# Reshaping a minibinder for a DUF3783 protein

The surface covered by this binder ran from a helix with exposed hydrophobic side chains and flanking arginines, across a short strand, to a second helix bearing glutamates and methionine. It belongs to a DUF3783 domain-containing protein from Proteocatella, and the binder was a helical miniprotein of 65 residues.

Target sequence: MKKILLYGIDQQRISTISGIASGMSDELHVVKNQELSEKVIDILEKEAHPHFTEEPVRNLELCMFAGFDREGIFTFIEELRKTGIRRPVFATVTANNLEWNFEKVLVDVNQEHIEMQKMNSSETKND

Starting binder: MKELMRKILEFAEKNGLKAGAIDAVDEAIDKVEIKYSKKERKKLMDVAIDAAAENSLEPMKKFLQ

A model of the two together, with the target as the first chain:
Amino acid sequence: MKKILLYGIDQQRISTISGIASGMSDELHVVKNQELSEKVIDILEKEAHPHFTEEPVRNLELCMFAGFDREGIFTFIEELRKTGIRRPVFATVTANNLEWNFEKVLVDVNQEHIEMQKMNSSETKND
Amino acid sequence: MKELMRKILEFAEKNGLKAGAIDAVDEAIDKVEIKYSKKERKKLMDVAIDAAAENSLEPMKKFLQ
């Protein structure tokens, strides 16, 4: 069963993502603030909760694919691109990060995203 | 396509970019989306997915050979 973990994403974007996930028969789980300290594998074993219910305590975003193959990930991102909304920060569950606390994945991927944005900005400036 | 992947690989070698490889490729494609066909975008994304799954930069290095 394919599952998508979401954190820090506003209700309007979650609604759009949910529409895409439903059309592909994917399960969607909105990670709760209390789940930040839980392992990715433990969160994945839970009954999916696909609704926005609380404001994030971390100002960080993640859209994390679990159990997807290459085509599934690509198709999802392309469908989301067609919508024109601001795409979240993406990651995938791997054997390496499955035993991590979700918050560690959230922080690490968001830091990589920020550093990549800085590098891209620097390359467009002649300083 | 190789110029874009080379830039991402250079960033990843300096900063460690494995879990976020998918995001990095998506970000880079979004910035220059008009340049790449759907097939080209998929090939770039496949490399990023492999890098993440293998926890390794080897898929990126192999793409650049």

All structures and effects on binding described here came from computer prediction, not from experiments. Each round mutated the incumbent, the best design up to that point, and was judged against it. Mutated residues are always the binder's, and the partners they touch are the target's.

## Round 1

Serine went in place of Lys7, which grazed target Met119, and glutamate in place of Ile49, which rested against Arg70 and Ile73. The variant was predicted to bind more weakly and was dropped. Ser7 had no lasting partner, while Glu49 kept both neighbours and hydrogen-bonded to the Arg70 backbone. A charge beside hydrophobic Ile73 may have cost more than that bond returned.

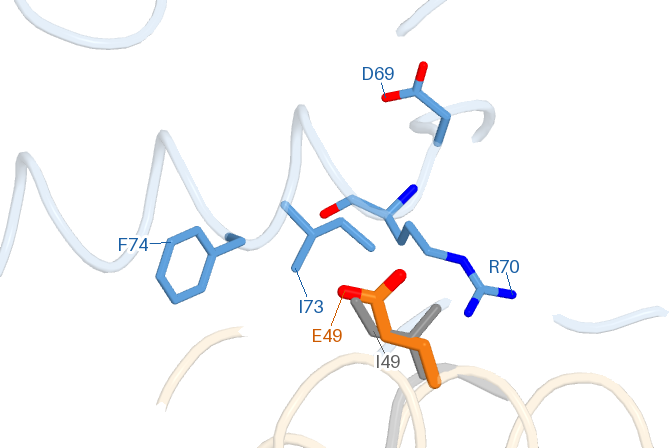
Glutamate in place of Ile49 near target Arg70 and Ile73, with the old side chain gray, the new one orange and target residues blue. Each close-up shows one of several predicted models, with close polar atoms joined by dashes; the description keeps to bonds found in a majority of the models.

## Round 2

This round put tyrosine in place of Gly20, whose backbone bonded to target Glu112; methionine in place of Ile22, which lay against Ile73 and Thr92; and glutamine in place of Asp30, which formed salt bridges with Arg81 and Arg87. Together they were expected to reduce affinity. Tyr20 added contacts with Asp108 and Val109, Met22 left Thr92 for Phe65, Phe90 and Ala91, and Gln30 merely touched Arg81. The repacking or the lost salt bridges could have been responsible.

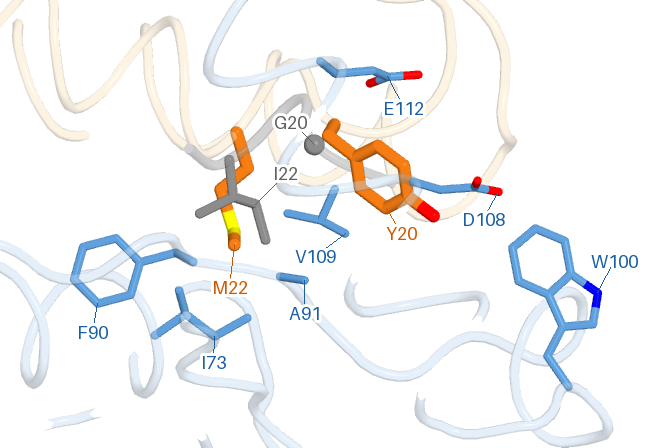
Methionine in place of Ile22 and tyrosine in place of Gly20, with target Ile73, Phe90, Val109 and Glu112.

## Round 3

Valine was tried in place of Ile22, the neighbour of target Ile73 and Thr92, with aspartate in place of Asn55, which touched Asn96. Predicted affinity stayed about level, so the incumbent remained. The shorter valine only skimmed its pocket, but Asp55 hydrogen-bonded to Asn96 and binder Ala19 made a backbone bond with Thr92, perhaps in compensation.

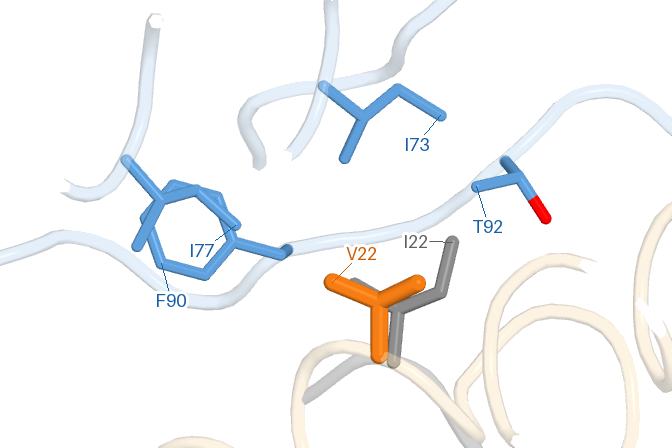
Valine in place of Ile22, among target Ile73, Ile77, Phe90 and Thr92.

## Round 4

Glutamate came in place of Gly20, the backbone partner of target Glu112, and aspartate in place of Ile49, beside Arg70 and Ile73. The pair was expected to reduce affinity sharply, and the binder could not be placed reliably. Plausibly, one new acid was repelled by Asp108 and Glu112 while the other spoiled a hydrophobic contact.

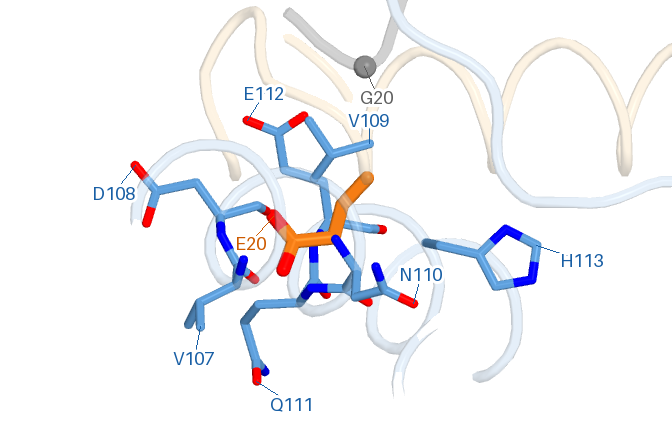
Glutamate in place of Gly20, overlaid on the earlier design's pose near target Asp108 and Glu112.

## Round 5

The mutations were methionine in place of Phe11, which lay on target Glu115, Met116 and Met119; arginine in place of Lys31, which brushed Asn120; and glutamate in place of Ala52, loosely near Thr92 and Thr94. This design was predicted to bind more tightly and became the incumbent. Met11 kept the same partners, Arg31 settled against Asn120, and Glu52 met Thr92 and hydrogen-bonded to its backbone. Longer side chains apparently closed two gaps, though no mutation was tested alone.

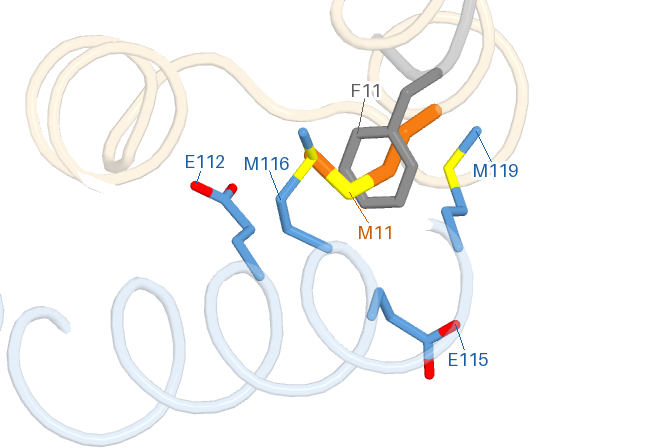
Methionine in place of Phe11, beside target Glu115, Met116 and Met119.

## Round 6

Isoleucine went in place of Met11, on target Glu115, Met116 and Met119; phenylalanine in place of Ile29, just reaching Arg81; and tryptophan in place of Arg41, which touched Phe74 and paired with Glu78. Much weaker binding was predicted. Ile11 kept its partners and Phe29 leaned on Arg81, but Trp41 retained only Phe74. The missing Glu78 salt bridge was a likely contributor.

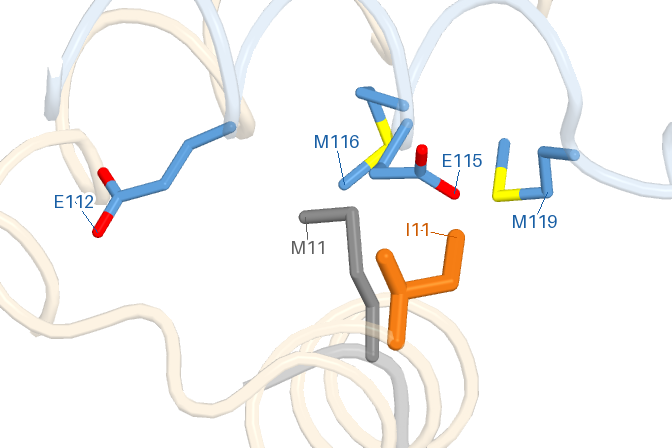
Isoleucine in place of Met11, with target Glu115, Met116 and Met119.

## Round 7

Next came arginine in place of Asp30, the partner of target Arg81 and Arg87; glutamate in place of Asp46, which touched Arg70; and histidine in place of Glu52, bonded to Thr92. The set was expected to reduce affinity. Arg30 now faced two positive charges, Glu46 approached negative Glu71, and His52 shifted to Thr94. Repulsion between like charges probably played a part.

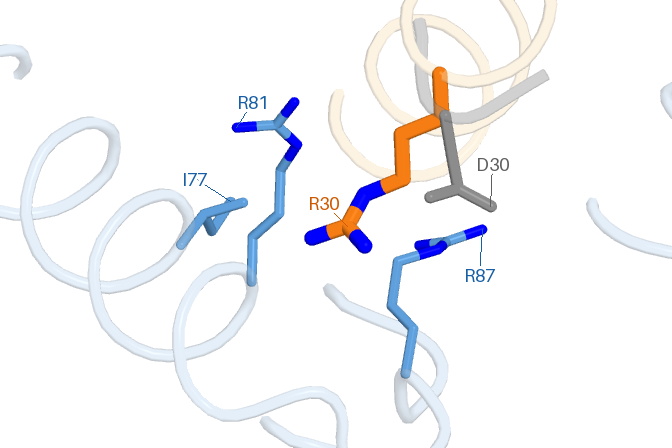
Arginine in place of Asp30, near target Arg81 and Arg87.

## Round 8

Three acids were exchanged: tryptophan in place of Asp26, which bridged target Arg81 and Arg87 and touched Phe90; serine in place of Glu27, bonded to His113; and tyrosine in place of Asp46, on Arg70. No clear change in affinity was predicted, and the incumbent stayed. Trp26 covered Ile77, Phe90 and both arginines, Ser27 bonded to Arg87, and Tyr46 spread across Arg70, Glu71 and Phe74. Broader packing seemed to offset the lost salt bridges.

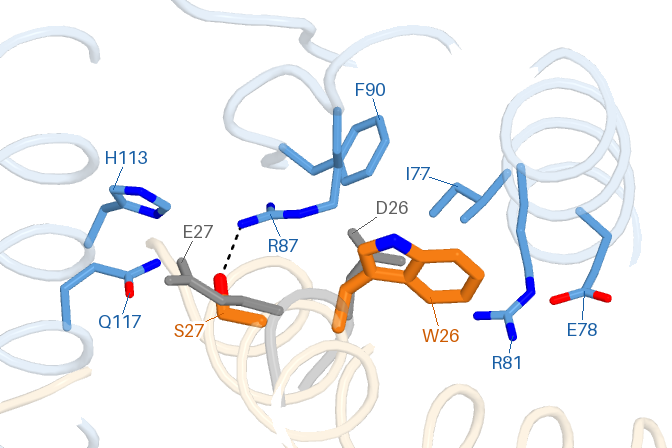
Tryptophan in place of Asp26 and serine in place of Glu27, with target Arg81, Arg87, Phe90 and His113.

## Round 9

Histidine was put in place of Met11, on target Glu115, Met116 and Met119; arginine in place of Lys18, whose backbone bonded to Glu112; and histidine in place of Ala21, which grazed Glu112. The variant was predicted to bind about as tightly and was not kept. His11 still met both methionines and bonded to the Glu115 backbone, Arg18 preserved a bond that needed no particular side chain, and His21 found no partner.

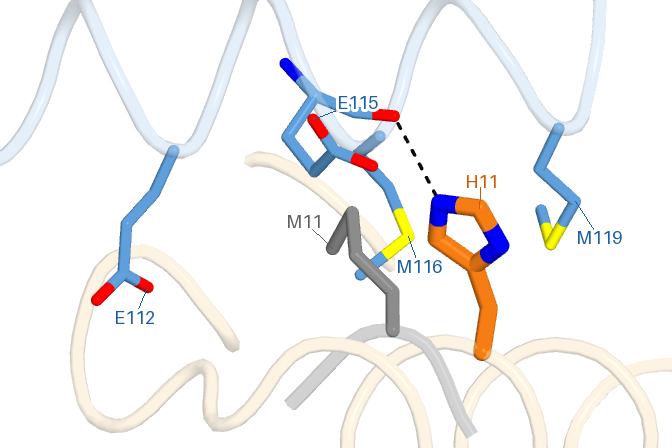
Histidine in place of Met11, near target Glu115, Met116 and Met119.

## Round 10

This variant had arginine in place of Glu10, which touched target Met119, along with lysine in place of Ala21 and methionine in place of Ile29, faint neighbours of Glu112 and Arg81 respectively. Expected affinity hardly moved, leaving the incumbent standing. Arg10 and Lys21 made no persistent contact and Met29 only brushed Arg81, suggesting peripheral positions.

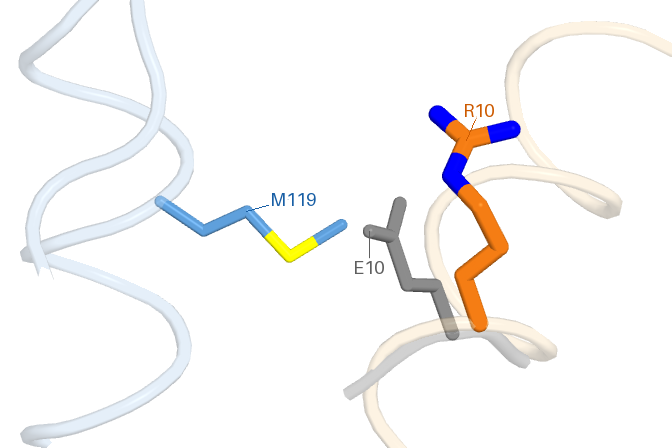
Arginine in place of Glu10, with target Met119.

## Round 11

Lysine went in place of Gly16, marginally near target Glu112; valine in place of Ile22, against Ile73 and Thr92; and tyrosine in place of Asp30, paired with Arg81 and Arg87. Binding was predicted to be similar, and nothing was carried forward. Lys16 stayed free, Val22 fitted loosely and Tyr30 lay on Arg87. Binder Glu27 took up a salt bridge with Arg87, possibly standing in for Asp30.

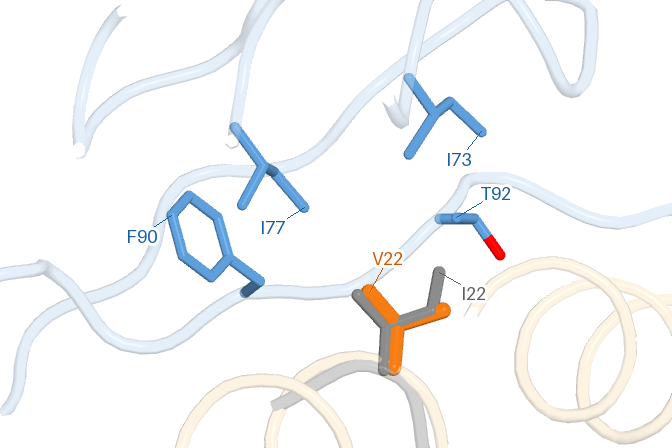
Valine in place of Ile22, with target Ile77, Phe90 and Thr92.

## Round 12

Arginine was tested in place of Lys7, which skimmed target Met119, and aspartate in place of Glu52, bonded to the Thr92 backbone. These were expected to leave affinity essentially unchanged and were set aside. Arg7 gained a salt bridge with Glu123, while the shorter Asp52 lost its hydrogen bond. The two effects may have cancelled.

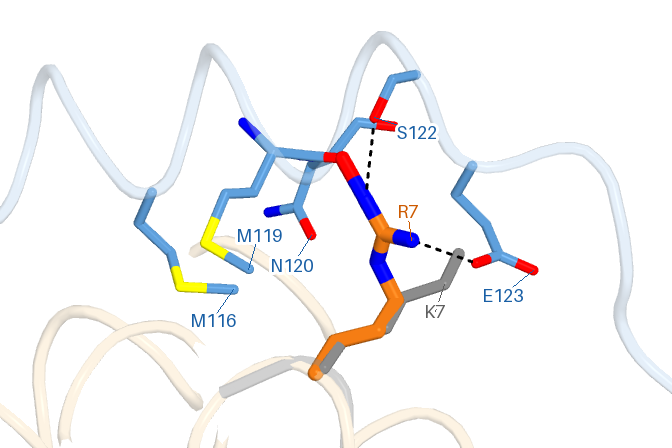
Arginine in place of Lys7, near target Met119 and Glu123.

## Round 13

The changes were arginine in place of Glu27, bonded to target His113; glutamate in place of Arg31, against Asn120; and aspartate in place of Asn55, bonded to Asn96. Comparable affinity was predicted, so the incumbent held. Arg27 touched His113, Glu31 bonded to Asn120, and Asp55 kept the Asn96 bond. These largely neutral partners appeared indifferent to charge.

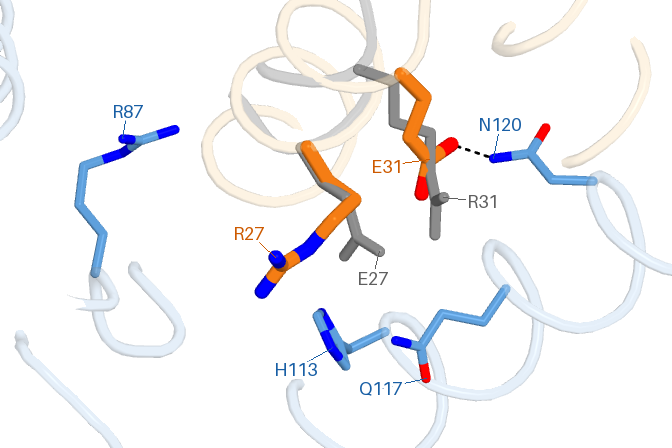
Arginine in place of Glu27 and glutamate in place of Arg31, with target His113 and Asn120.

## Round 14

Tryptophan came in place of Asp23, which touched target Val89 and hydrogen-bonded to His113 and the Phe90 backbone. It was joined by valine in place of Asp30, between Arg81 and Arg87, and valine in place of Ile49, on Arg70 and Ile73. The result was predicted to bind more weakly. Trp23 touched Val89 and His113 but made neither bond, Val30 only contacted Arg87, and Val49 kept its neighbours. Lost polar pairing was the likeliest cause.

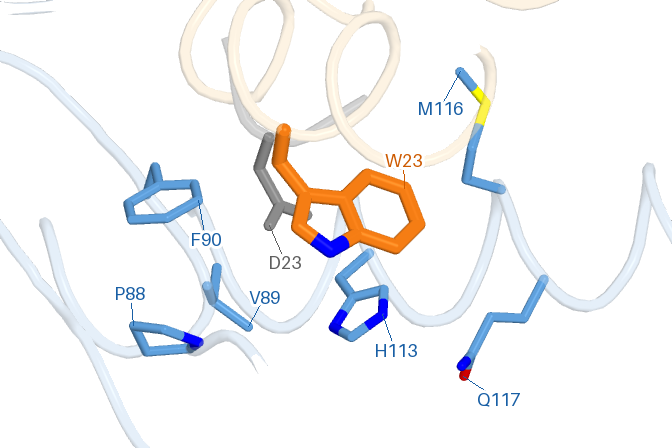
Tryptophan in place of Asp23, among target Val89, Phe90 and His113.

## Round 15

This round set tyrosine in place of Gly20, backbone-bonded to target Glu112; valine in place of Ala28, which grazed Met116; and tryptophan in place of Glu33, which had no regular partner. Predicted binding was much the same, and the incumbent stayed. Tyr20 added Ala91, Asp108 and Val109, Trp33 reached Arg81, and Val28 made no lasting contact. Binder Asp30 lost its bridge to Arg87 as Asp23 gained one. Extra bulk seemed tolerated but unrewarded.

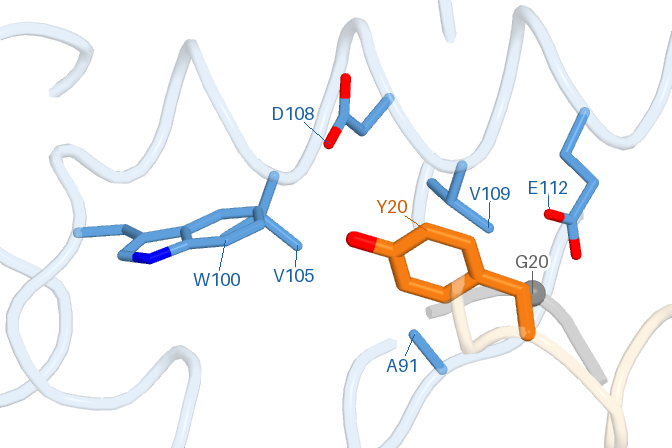
Tyrosine in place of Gly20, with target Ala91, Asp108, Val109 and Glu112.

## Round 16

Lysine went in place of Glu10, which touched target Met119, and isoleucine in place of Ala53, which skimmed Thr94. The pair was expected to enhance affinity and was adopted. Lys10 had no stable partner, Ile53 lightly met Thr92 and Thr94, and binder Glu52 gained contact with Ala91. These small shifts did not clearly explain the gain.

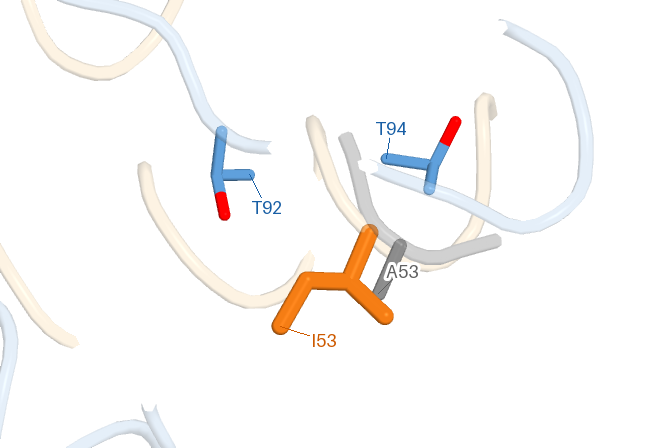
Isoleucine in place of Ala53, near target Thr92 and Thr94.

## Round 17

Threonine in place of Asp26 and alanine in place of Asp30 altered both partners of target Arg81 and Arg87, while aspartate in place of Arg41 altered the partner of Glu78. The variant was predicted to bind far more weakly, with no trustworthy docking arrangement. Removing both acids and turning a negative charge toward Glu78 probably dismantled the salt-bridge network.

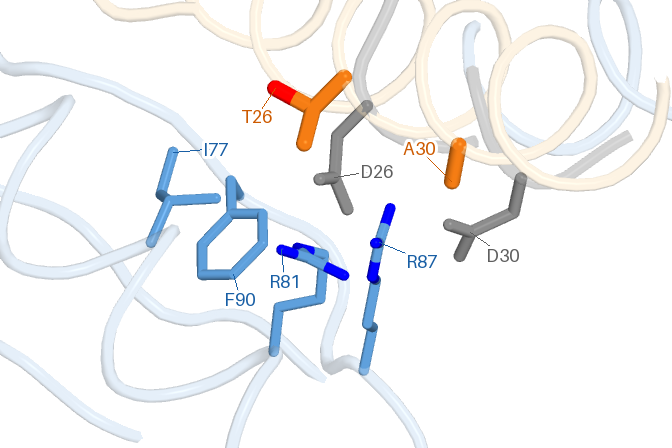
Threonine in place of Asp26 and alanine in place of Asp30, with target Arg81, Arg87 and Phe90.

## Round 18

The first helix received isoleucine in place of Leu4 and glutamate in place of Ala12, neither previously in steady contact, plus tyrosine in place of Lys7, by now paired with target Asp127. Tighter binding was predicted, making this the incumbent. Tyr7 lay across Met116 and Met119, and binder Asn15 gained hydrogen bonds to Glu112 and Glu115. Ile4 remained free. A reseated helix may have outweighed the repulsion between Glu12 and target Glu112.

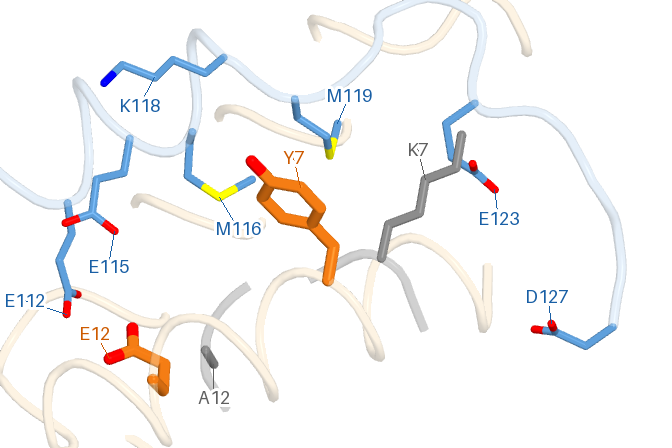
Tyrosine in place of Lys7 and glutamate in place of Ala12, with target Glu112, Met116, Met119 and Asp127.

## Round 19

Alanine was put in place of Glu12, near target Glu112; threonine in place of Ile34, which had no steady partner; and alanine in place of Glu52, bonded to Thr92. These were expected to reduce affinity greatly and were discarded. Ala12 and Thr34 stayed clear of the target, and Ala52 only grazed Thr92 and Thr94. Binder Tyr7 also lost Met116, and Asn15 its bond to Glu112. Aspartate had been tolerated at position 52 without the Thr92 bond, so the shifted first helix may have shared the blame.

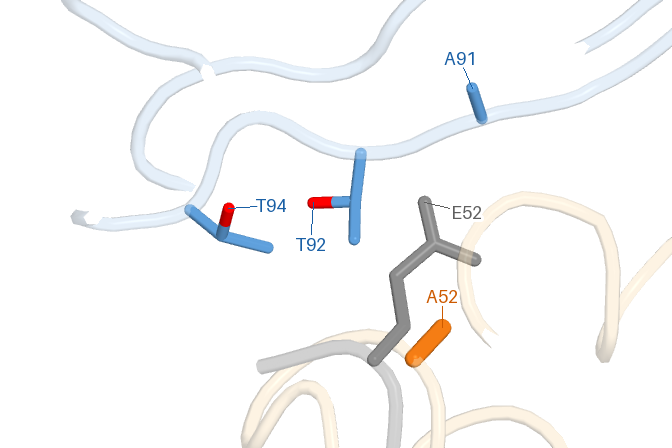
Alanine in place of Glu52, near target Ala91, Thr92 and Thr94.

## What the target wants

The best design came from round 18 and combined the mutations of rounds 5, 16 and 18. It was predicted to bind far more tightly than the starting binder, with a confidently modelled interface.

Final binder: MKEIMRYILKMEEKNGLKAGAIDAVDEAIDRVEIKYSKKERKKLMDVAIDAEIENSLEPMKKFLQ

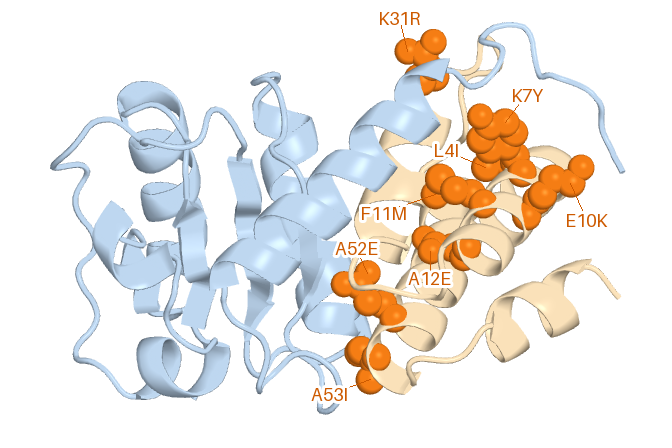
The final complex, with the target pale blue, the binder pale orange and side chains that differ from the start as orange spheres.

The predictions favored a hydrophobic centre, with binder Ile22, Met45 and Ile49 against target Ile73 and Phe74. Around it they favored matched polar groups: Asp23 for His113 and the Phe90 backbone, Asp26 and Asp30 for Arg81 and Arg87, Arg41 for Glu78, and Asp50 for Arg70. An aromatic residue could replace either Asp26 or Asp30 in some combinations.

The favored designs also reached further at the edges, with binder Glu52 at target Thr92, Arg31 along the far end of the methionine-bearing helix, and Tyr7 and Met11 over Met116. Since mutations always came in groups, their individual shares remained uncertain.

The predictions argued against acids at binder positions 20 and 49, a positive charge at 30, and giving up Asp23, Arg41 or both arginine-facing aspartates at once. Added bulk alone seldom improved predicted affinity.